Nanobody substitutions against a CsgD family regulator

The nanobody covers a largely helical surface of its target, where leucine, methionine and alanine side chains lie among acidic and other polar groups. The target is a DNA-binding CsgD family transcriptional regulator from the Rhizobium/Agrobacterium group, possibly a single domain of it.

Target sequence: MSVIIEVGGSAVSAPYLSPCEKTCLLMIAEGQTLAEIGLALDLRESEVESVLSAAGEKLGAHSRLHAISLAMLKGHLDYENAKPD

Starting nanobody: QVQLVESGGGVVQPGRSLRLSCAASGSTSSINVMGWYRQAPGKQRELVASISIRRGRTNYADSVKGRFTISRDNSKNTMYLQMNSLKPEDTAVYYCYALALTDNSSGILLPKIYWGQGTQVTVSS

Backbone model:
């Protein structure tokens, strides 16, 4: 299987992830399954999968791991800044 | 802060039943999901069952469907796992977990996972 990484393109530079997309990516990063995310957010697993796919397309990601990595590197998740002040 | 205390583990013969309990205390209002993971020696921790607090929706691992039932006592912040028709393959440490979601000022839900200490379940003759 070939993986193509686009770097420096518009697909990487300007994604506005929705709060739901950010939430789902954070939950995946914390080790939650799609089923668990669906239970927590009152969504069907297929809806969670659609949210994550949309986030990955916005980020130009080639896999779910790649999407999480790109979101963190670009500051979209702000995991450190998302802690309560 | 959330504390989770499990009970009900033990040693039983195949085909018998056990009921695990998990009591949650502390700042429990943000808990959205509770459930059980298990870990057998040499294996990764795996999801067994989970229940959503608001809607009572459940999810089960395929290996336990029809044998295990997760439930919650609304009045006591206590979750239960009824384990029927136990098999040697069910031998593991069972961990209660709780998933809390807190809203930040941007509408993003921040996940935090709390774990109990675990309770041993051993199924052997």
């Amino acid at each position: 299987m070939s993986v193509i990484i686009e770097v420096g393109g518009s697909a990487v530079s300007a994604p506005y992830l929705s709060p739901c997309e950010k939430t789902c990516l954070l939950m995946i990063a914390e080790g939650q399954t799609l089923a668990e995310i669906g239970l927590a957010l009152d969504l069907r697993e297929s809806e969670v999968e659609s949210v994550l796919s949309a986030a990955g397309e916005k980020l130009g990601a080639h896999s779910r791991l790649h999407a999480i990595s790109l979101a963190m590197l670009k500051g979209h998740l702000d995991y450190e800044n998302a802690k309560p002040d | 802060q959330v504390q989770l205390v499990e009970s009900g583990g033990g040693v039983v013969q195949p085909g018998r039943s056990l009921r695990l309990s998990c009591a949650a205390s502390g700042s429990t209002s943000s808990i959205n999901v509770m459930g059980w993971y298990r870990q057998a020696p040499g294996k990764q921790r795996e999801l067994v069952a989970s229940i959503s607090i608001r809607r009572g929706r459940t999810n089960y691992a395929d290996s336990v469907k029809g044998r295990f039932t997760i439930s919650r006592d609304n009045s006591k912040n206590t979750m239960y796992l009824q384990m029927n028709s136990l098999k040697p393959e069910d031998t593991a440490v069972y961990y209660c977990y709780a998933l809390a979601l807190t809203d930040n000022s941007s509408g993003i839900l921040l996940p935090k996972i709390y774990w109990g200490q675990g309770t041993q379940v051993t199924v052997s003759s």

Numbering is sequential along each chain and follows no antibody scheme. At the start, the binder's CDR1 and CDR2 loops meet target Leu39, Ala40 and Asp42, its framework meets target Glu36, and CDR3 reaches across the target from Pro19 to Glu36 and over to Ala82.

All structures and effects described here are computed and judged at the interface, not measured. Each mutant is built on and compared with the reference, meaning the best design so far.

1. What does I108V in CDR3 do? Prediction: Binding is improved in the model. Like isoleucine before it, the binder's Val108 rests against target Pro19 and Lys22. The smaller branched side chain may fit more comfortably, though the unchanged contacts do not explain the gain. This mutant becomes the reference.

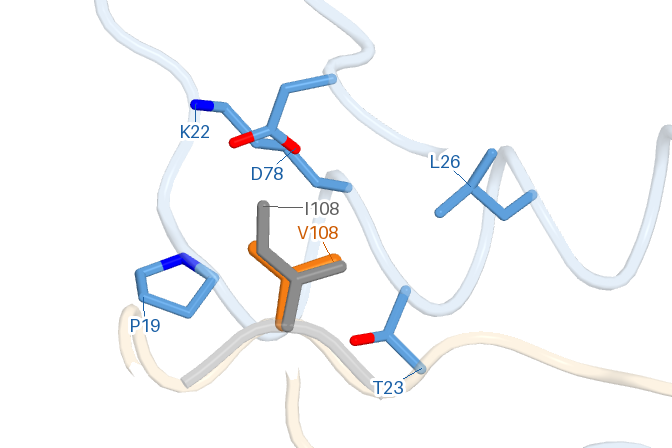
I108V near target Pro19, Lys22 and Thr23, with the old side chain gray, the new one orange and target residues blue. The close-ups each come from a single predicted structure, whose polar contacts are dashed; the discussion ignores those that don't recur across predictions.

2. What follows from N32D in CDR1 with D103Y, L110P and K112R in CDR3? Prediction: The mutant comes out far behind, and the model cannot place it reliably. In the reference, binder Asn32 hydrogen-bonds to the backbone of target Ala40, binder Leu110 grazes target Leu26, and the other two positions lack steady contacts. Aspartate may be a poor partner for that backbone and proline may distort CDR3, but neither is tested alone. The reference stays.

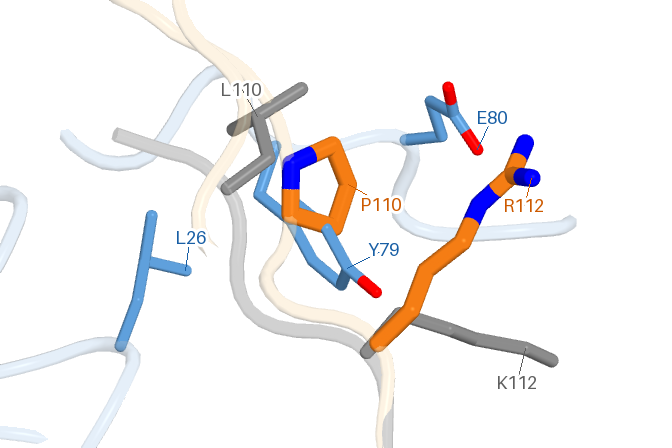
L110P and K112R overlaid on the reference pose, near target Leu26, Tyr79 and Glu80.

3. How does R57G in CDR2 fare with Y97F, L99E and P111V in CDR3? Prediction: The mutant is far less likely to bind, by the model, and is set aside without a dependable pose. Binder Arg57 normally forms a salt bridge with target Asp42 and hydrogen bonds to the target backbone, which glycine has no side chain to supply. Binder Leu99 and Pro111 together cover target Leu26, Met27, Glu30 and Gln32, while binder Tyr97 only skims target Glu36. A new negative charge beside the target's nonpolar Met27 plausibly adds to the cost.

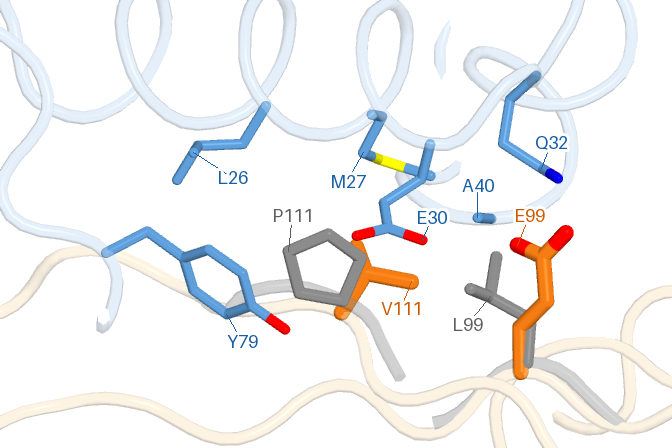
P111V and L99E overlaid on the reference pose, near target Leu26, Met27, Glu30 and Gln32.

4. What about Y97F and L109F, both in CDR3? Prediction: Computed binding is weaker, so the reference holds. Binder position 97 loses its faint contact with target Glu36. Binder Phe109 keeps the backbone hydrogen bond to target Thr23 but loses leucine's packing there, suggesting that a flat ring fits this spot less well.

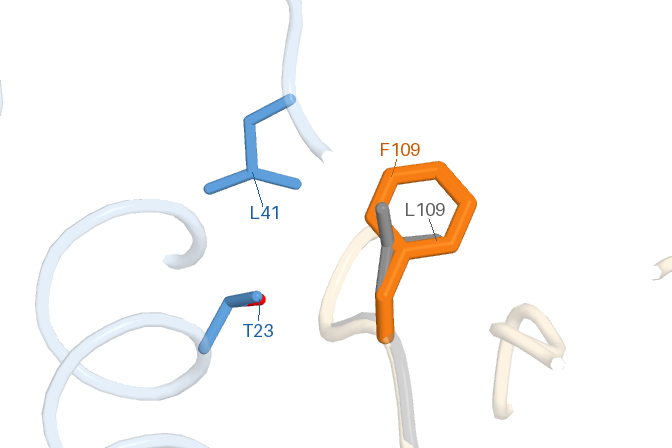
L109F beside target Thr23 and Leu41.

5. How do N104I and I113T in CDR3 affect the complex? Prediction: They are expected to stabilize it. Binder Asn104 only brushes target Asp78, whereas isoleucine lies against target Tyr79 and Ala82. Binder Thr113 replaces glancing contacts to target Glu30 and Gln32 with a hydrogen bond to that glutamine. Each new side chain seems better matched to its neighbors, one nonpolar and one polar, though their shares cannot be separated. Both are carried forward.

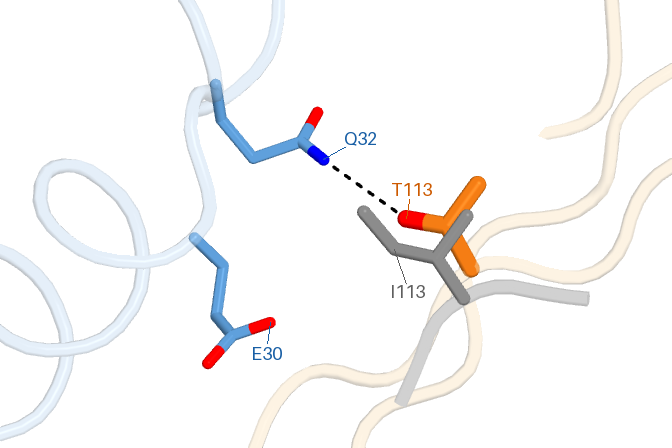
I113T beside target Glu30 and Gln32.

6. What happens with N32Y in CDR1 plus Y97N, L110F and K112R in CDR3? Prediction: The mutant comes out ahead and becomes the reference. Binder Tyr32 sits more fully on target Ala40. Where binder Leu110 meets only target Tyr79, the broader phenylalanine also reaches target Leu26, Glu30 and Ala82. Binder Arg112, unlike the lysine, hydrogen-bonds to the backbone of target Ala82. Nearby, binder Ile104 gains contact with target Asn81, and binder Ser105 a hydrogen bond to target Asp78. Together these gains appear to outweigh the losses: hydrogen bonds from binder Tyr97 and Arg57 to target Glu36 and the Leu43 backbone, and packing of binder Leu47 and Asn59 against target Glu36 and Leu39.

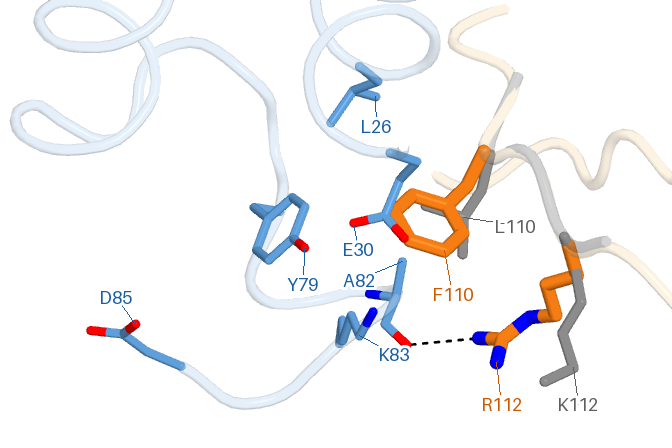
L110F and K112R among target Leu26, Glu30, Tyr79 and Ala82.

7. What is the effect of Y32W in CDR1, R55Y in CDR2, and L101P and R112L in CDR3? Prediction: Modelled binding is greatly reduced, with no trustworthy placement. Tyrosine cannot reproduce binder Arg55's salt bridge to target Asp42, and leucine lacks the donor groups that binder Arg112 offers target Ala82. Proline may bend the loop where binder Leu101 meets target Met27, and tryptophan may crowd target Ala40. None is kept.

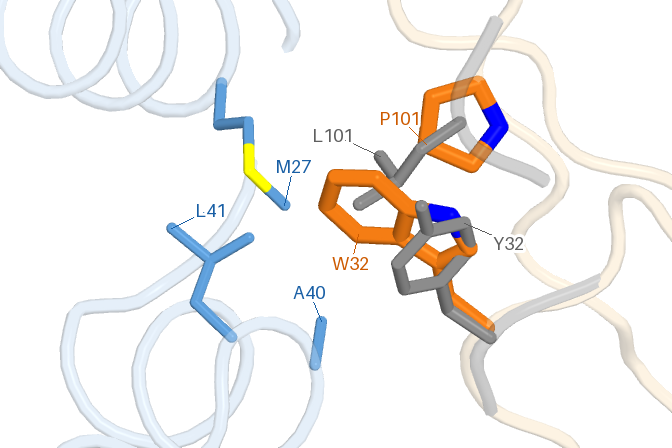
Y32W and L101P overlaid on the reference pose, near target Met27, Ala40 and Leu41.

8. What do L109N and P111I do to CDR3's interface? Prediction: They strongly destabilize the modelled complex, leaving its arrangement uncertain. In the reference, binder Leu109 lies against target Thr23, and binder Pro111 against target Leu26, Met27 and Glu30. Asparagine offers less nonpolar surface and isoleucine lacks proline's backbone constraint, so both packing and loop shape may suffer. The reference is retained.

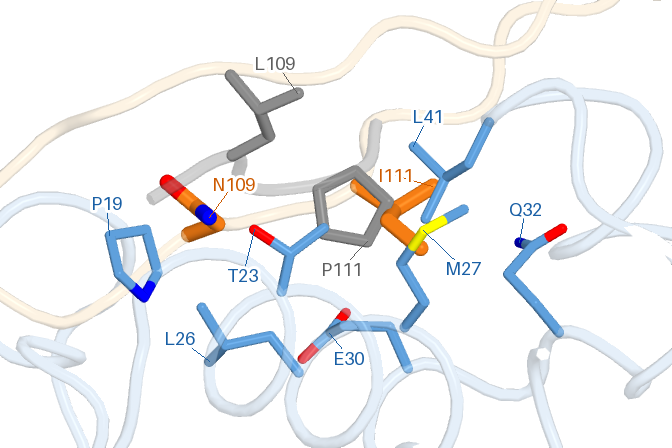
P111I and L109N overlaid on the reference pose, near target Thr23, Leu26, Met27 and Glu30.

9. How does the CDR3 pair S105G and L109Q compare? Prediction: It comes out behind and is dropped. Glycine gives up binder Ser105's hydrogen bond and packing with target Asp78, and binder Ile104 no longer leans on target Asn81. Binder Gln109 keeps the backbone bond to target Thr23 but, like phenylalanine earlier, loses the packing. Either change could account for the decline.

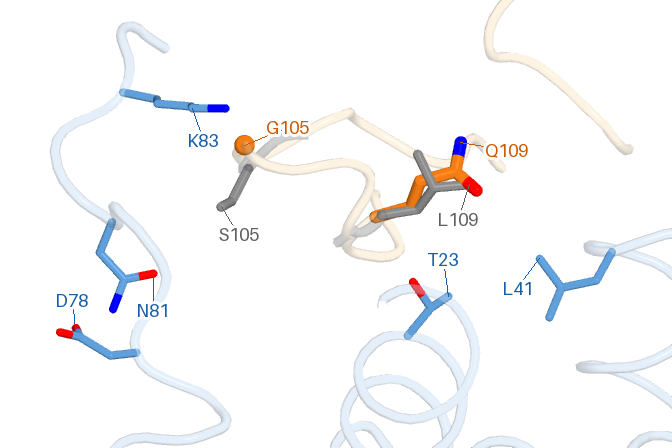
L109Q and S105G with target Thr23, Asp78 and Asn81.

10. What comes of L101S, S105V, P111Y and T113Q, all in CDR3? Prediction: Expected binding is much weaker, and no convincing pose emerges. Serine shortens the binder side chain that covers target Met27, valine removes the hydroxyl facing target Asp78, and tyrosine may be too large for binder Pro111's place on the helix. Binder Thr113 has only slight contact with target Gln32 in this reference, so its replacement may matter less. The reference stands.

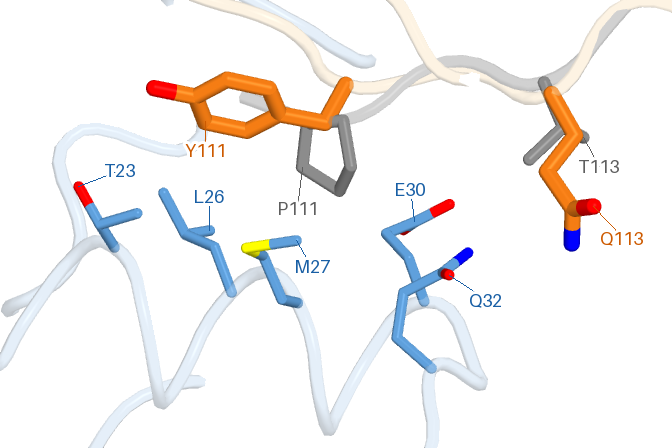
P111Y and T113Q overlaid on the reference pose, near target Leu26, Met27, Glu30 and Gln32.

11. What if R57S in CDR2 joins F110E in CDR3? Prediction: By the model, binding becomes far less likely, and the pose is unresolved. Serine removes the charge with which binder Arg57 pairs with target Asp42. Glutamate replaces the binder ring spanning target Leu26, Glu30, Tyr79 and Ala82, and is probably repelled by that Glu30. Neither is carried forward.

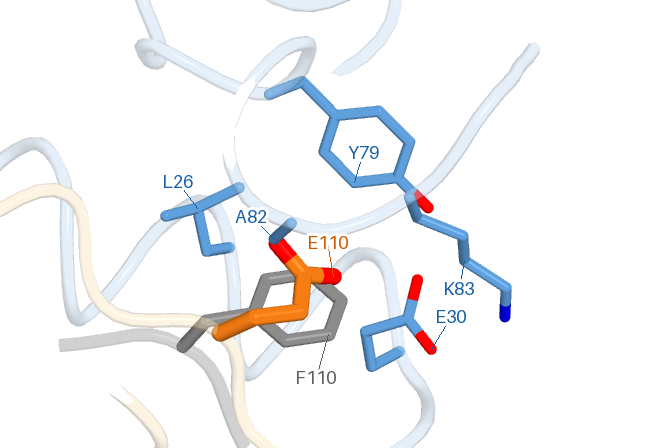
F110E overlaid on the reference pose, near target Leu26, Glu30, Tyr79 and Ala82.

12. How do S106G, G107A, V108I and F110W in CDR3 fare? Prediction: The mutant falls far behind, with no reliable docking, and is discarded. Binder Ser106 and Gly107 lightly touch target Pro19, the glycine also skimming target Thr23, and changing them could reshape the loop. V108I reverses the earlier gain beside target Pro19 and Lys22, while tryptophan may overfill the site of binder Phe110.

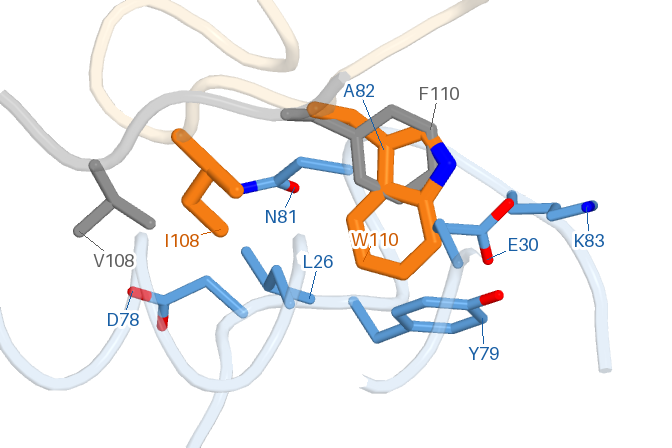
F110W and V108I overlaid on the reference pose, near target Leu26, Glu30, Tyr79 and Ala82.

13. What results from T28I and Y32D in CDR1 with I104N and F110P in CDR3? Prediction: Computed binding is sharply reduced, and the binder's position is uncertain. Binder Thr28 has no steady contact to lose. The other substitutions remove nonpolar surface from binder Tyr32 at target Ala40, from binder Ile104 at target Asp78, Asn81 and Ala82, and from the broad contact of binder Phe110. Lost packing is a likely cause, and the reference remains.

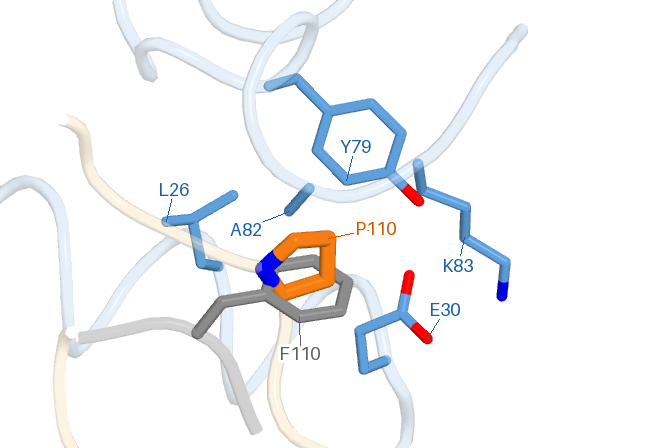
F110P overlaid on the reference pose, near target Leu26, Glu30, Tyr79 and Ala82.

14. What about R57S in CDR2 with V108F, L109F and R112K in CDR3? Prediction: The set is expected to destabilize the complex severely, and it yields no credible pose. Serine cannot bridge to target Asp42, and lysine may miss binder Arg112's bond to the backbone of target Ala82. Adjacent rings may also crowd target Pro19, Lys22 and Thr23, where the binder's valine and leucine fit. The reference is kept.

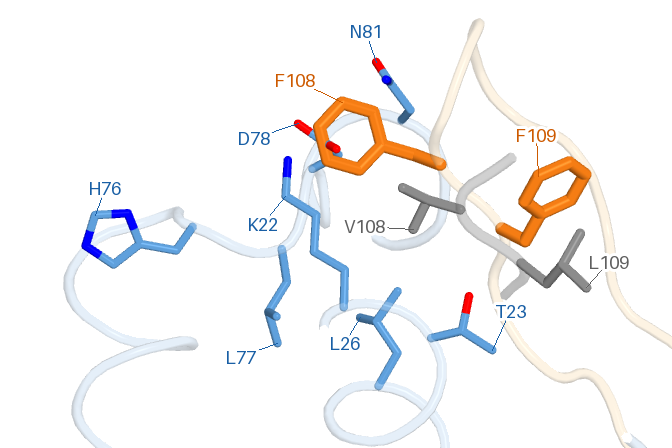
V108F and L109F overlaid on the reference pose, near target Lys22, Thr23 and Leu26.

15. What do I51M and S52G in CDR2 do? Prediction: Modelled binding is essentially unchanged, so the reference stays. Binder position 51 grazes target Leu39 with either side chain, while binder Gly52 touches it less than serine does. Binder Arg57 regains its hydrogen bond to the backbone of target Leu43, perhaps offsetting that loss.

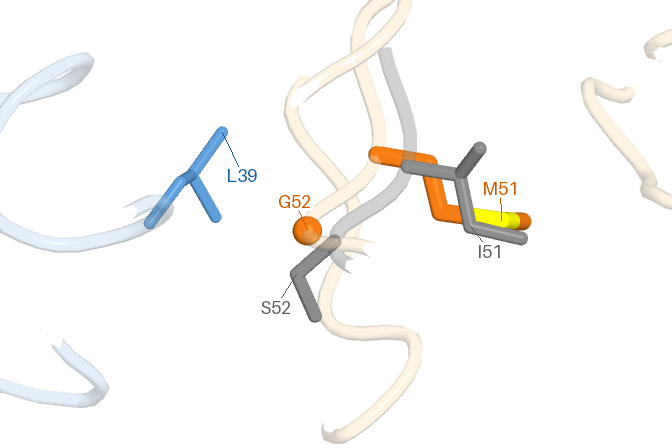
S52G and I51M beside target Leu39.

16. How do L109I and F110I in CDR3 compare? Prediction: Computed binding is far weaker, with no settled pose. Both binder positions stay hydrophobic, which suggests that shape matters. Isoleucine branches closer to the backbone than leucine, possibly upsetting the fit at target Thr23, and may lack phenylalanine's reach from target Leu26 to Ala82. Neither substitution is adopted.

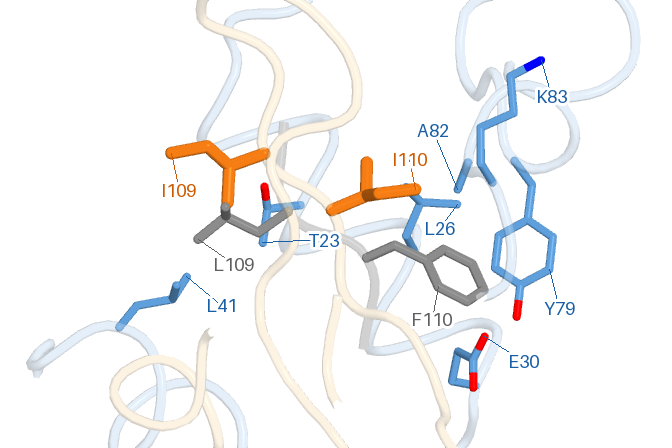
F110I and L109I overlaid on the reference pose, near target Thr23, Leu26, Tyr79 and Ala82.

17. What is the effect of L99F and R112H in CDR3? Prediction: The mutant comes out far behind and is not kept. Binder Phe99 retains leucine's contact with target Gln32 and adds target Met27 and Ala40. Binder His112 rests on target Pro84 instead of bonding to the backbone of target Ala82, and binder Ile104 loses its packing with target Asn81. These losses, or crowding by the ring, may be responsible, but the contacts do not fully explain so large a drop.

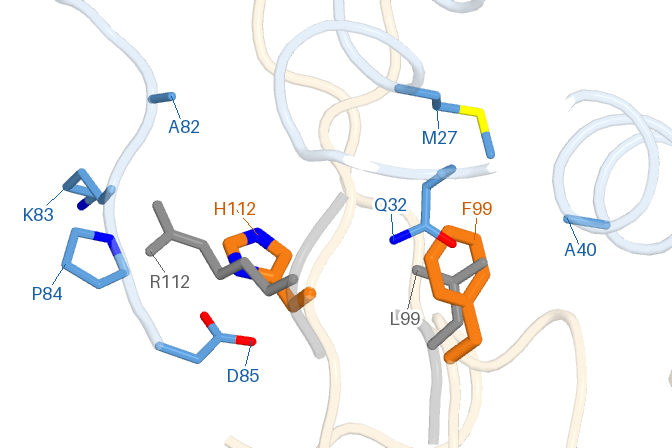
R112H and L99F with target Met27, Gln32, Ala40, Ala82 and Pro84.

The best design overall is mutant 6, which is far ahead of the start in the prediction and has a confidently modelled interface. It carries N32Y, Y97N, N104I, I108V, L110F, K112R and I113T.

Final nanobody: QVQLVESGGGVVQPGRSLRLSCAASGSTSSIYVMGWYRQAPGKQRELVASISIRRGRTNYADSVKGRFTISRDNSKNTMYLQMNSLKPEDTAVYYCNALALTDISSGVLFPRTYWGQGTQVTVSS

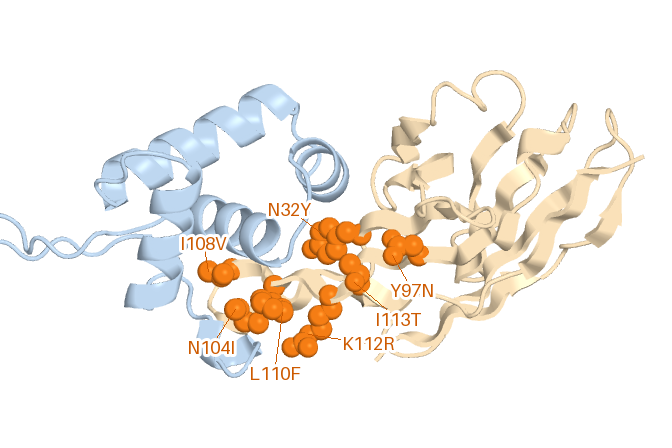
The whole final complex, with the target pale blue, the binder pale orange and side chains that differ from the start as orange spheres.

The predictions favor a CDR3 with closely fitted nonpolar side chains: Val108 on target Pro19 and Lys22, binder Leu109 on target Thr23, binder Phe110 spanning target Leu26, Glu30, Tyr79 and Ala82, and binder Pro111 over target Leu26, Met27 and Glu30. Binder Leu99 and Leu101 extend this cover at target Gln32 and Met27. The binder's nonpolar Ile104 and hydrogen-bonding Ser105 and Arg112 hold the target from Asp78 to Ala82.

Elsewhere, the favored design sets binder Arg55 and Arg57 against target Asp42, binder Tyr32 and Val33 against target Ala40, and binder Tyr37 in a hydrogen bond with target Glu36. Binder positions 51, 52 and 97 appear to tolerate some change.

Only I108V is tested alone, so the cautions rest on combined substitutions. The predictions favor keeping the binder's interface arginines, Leu109 and Pro111. They count against acidic residues at binder positions 32, 99 and 110, proline at 101 or 110, and bulkier side chains at 99 or from 108 to 111.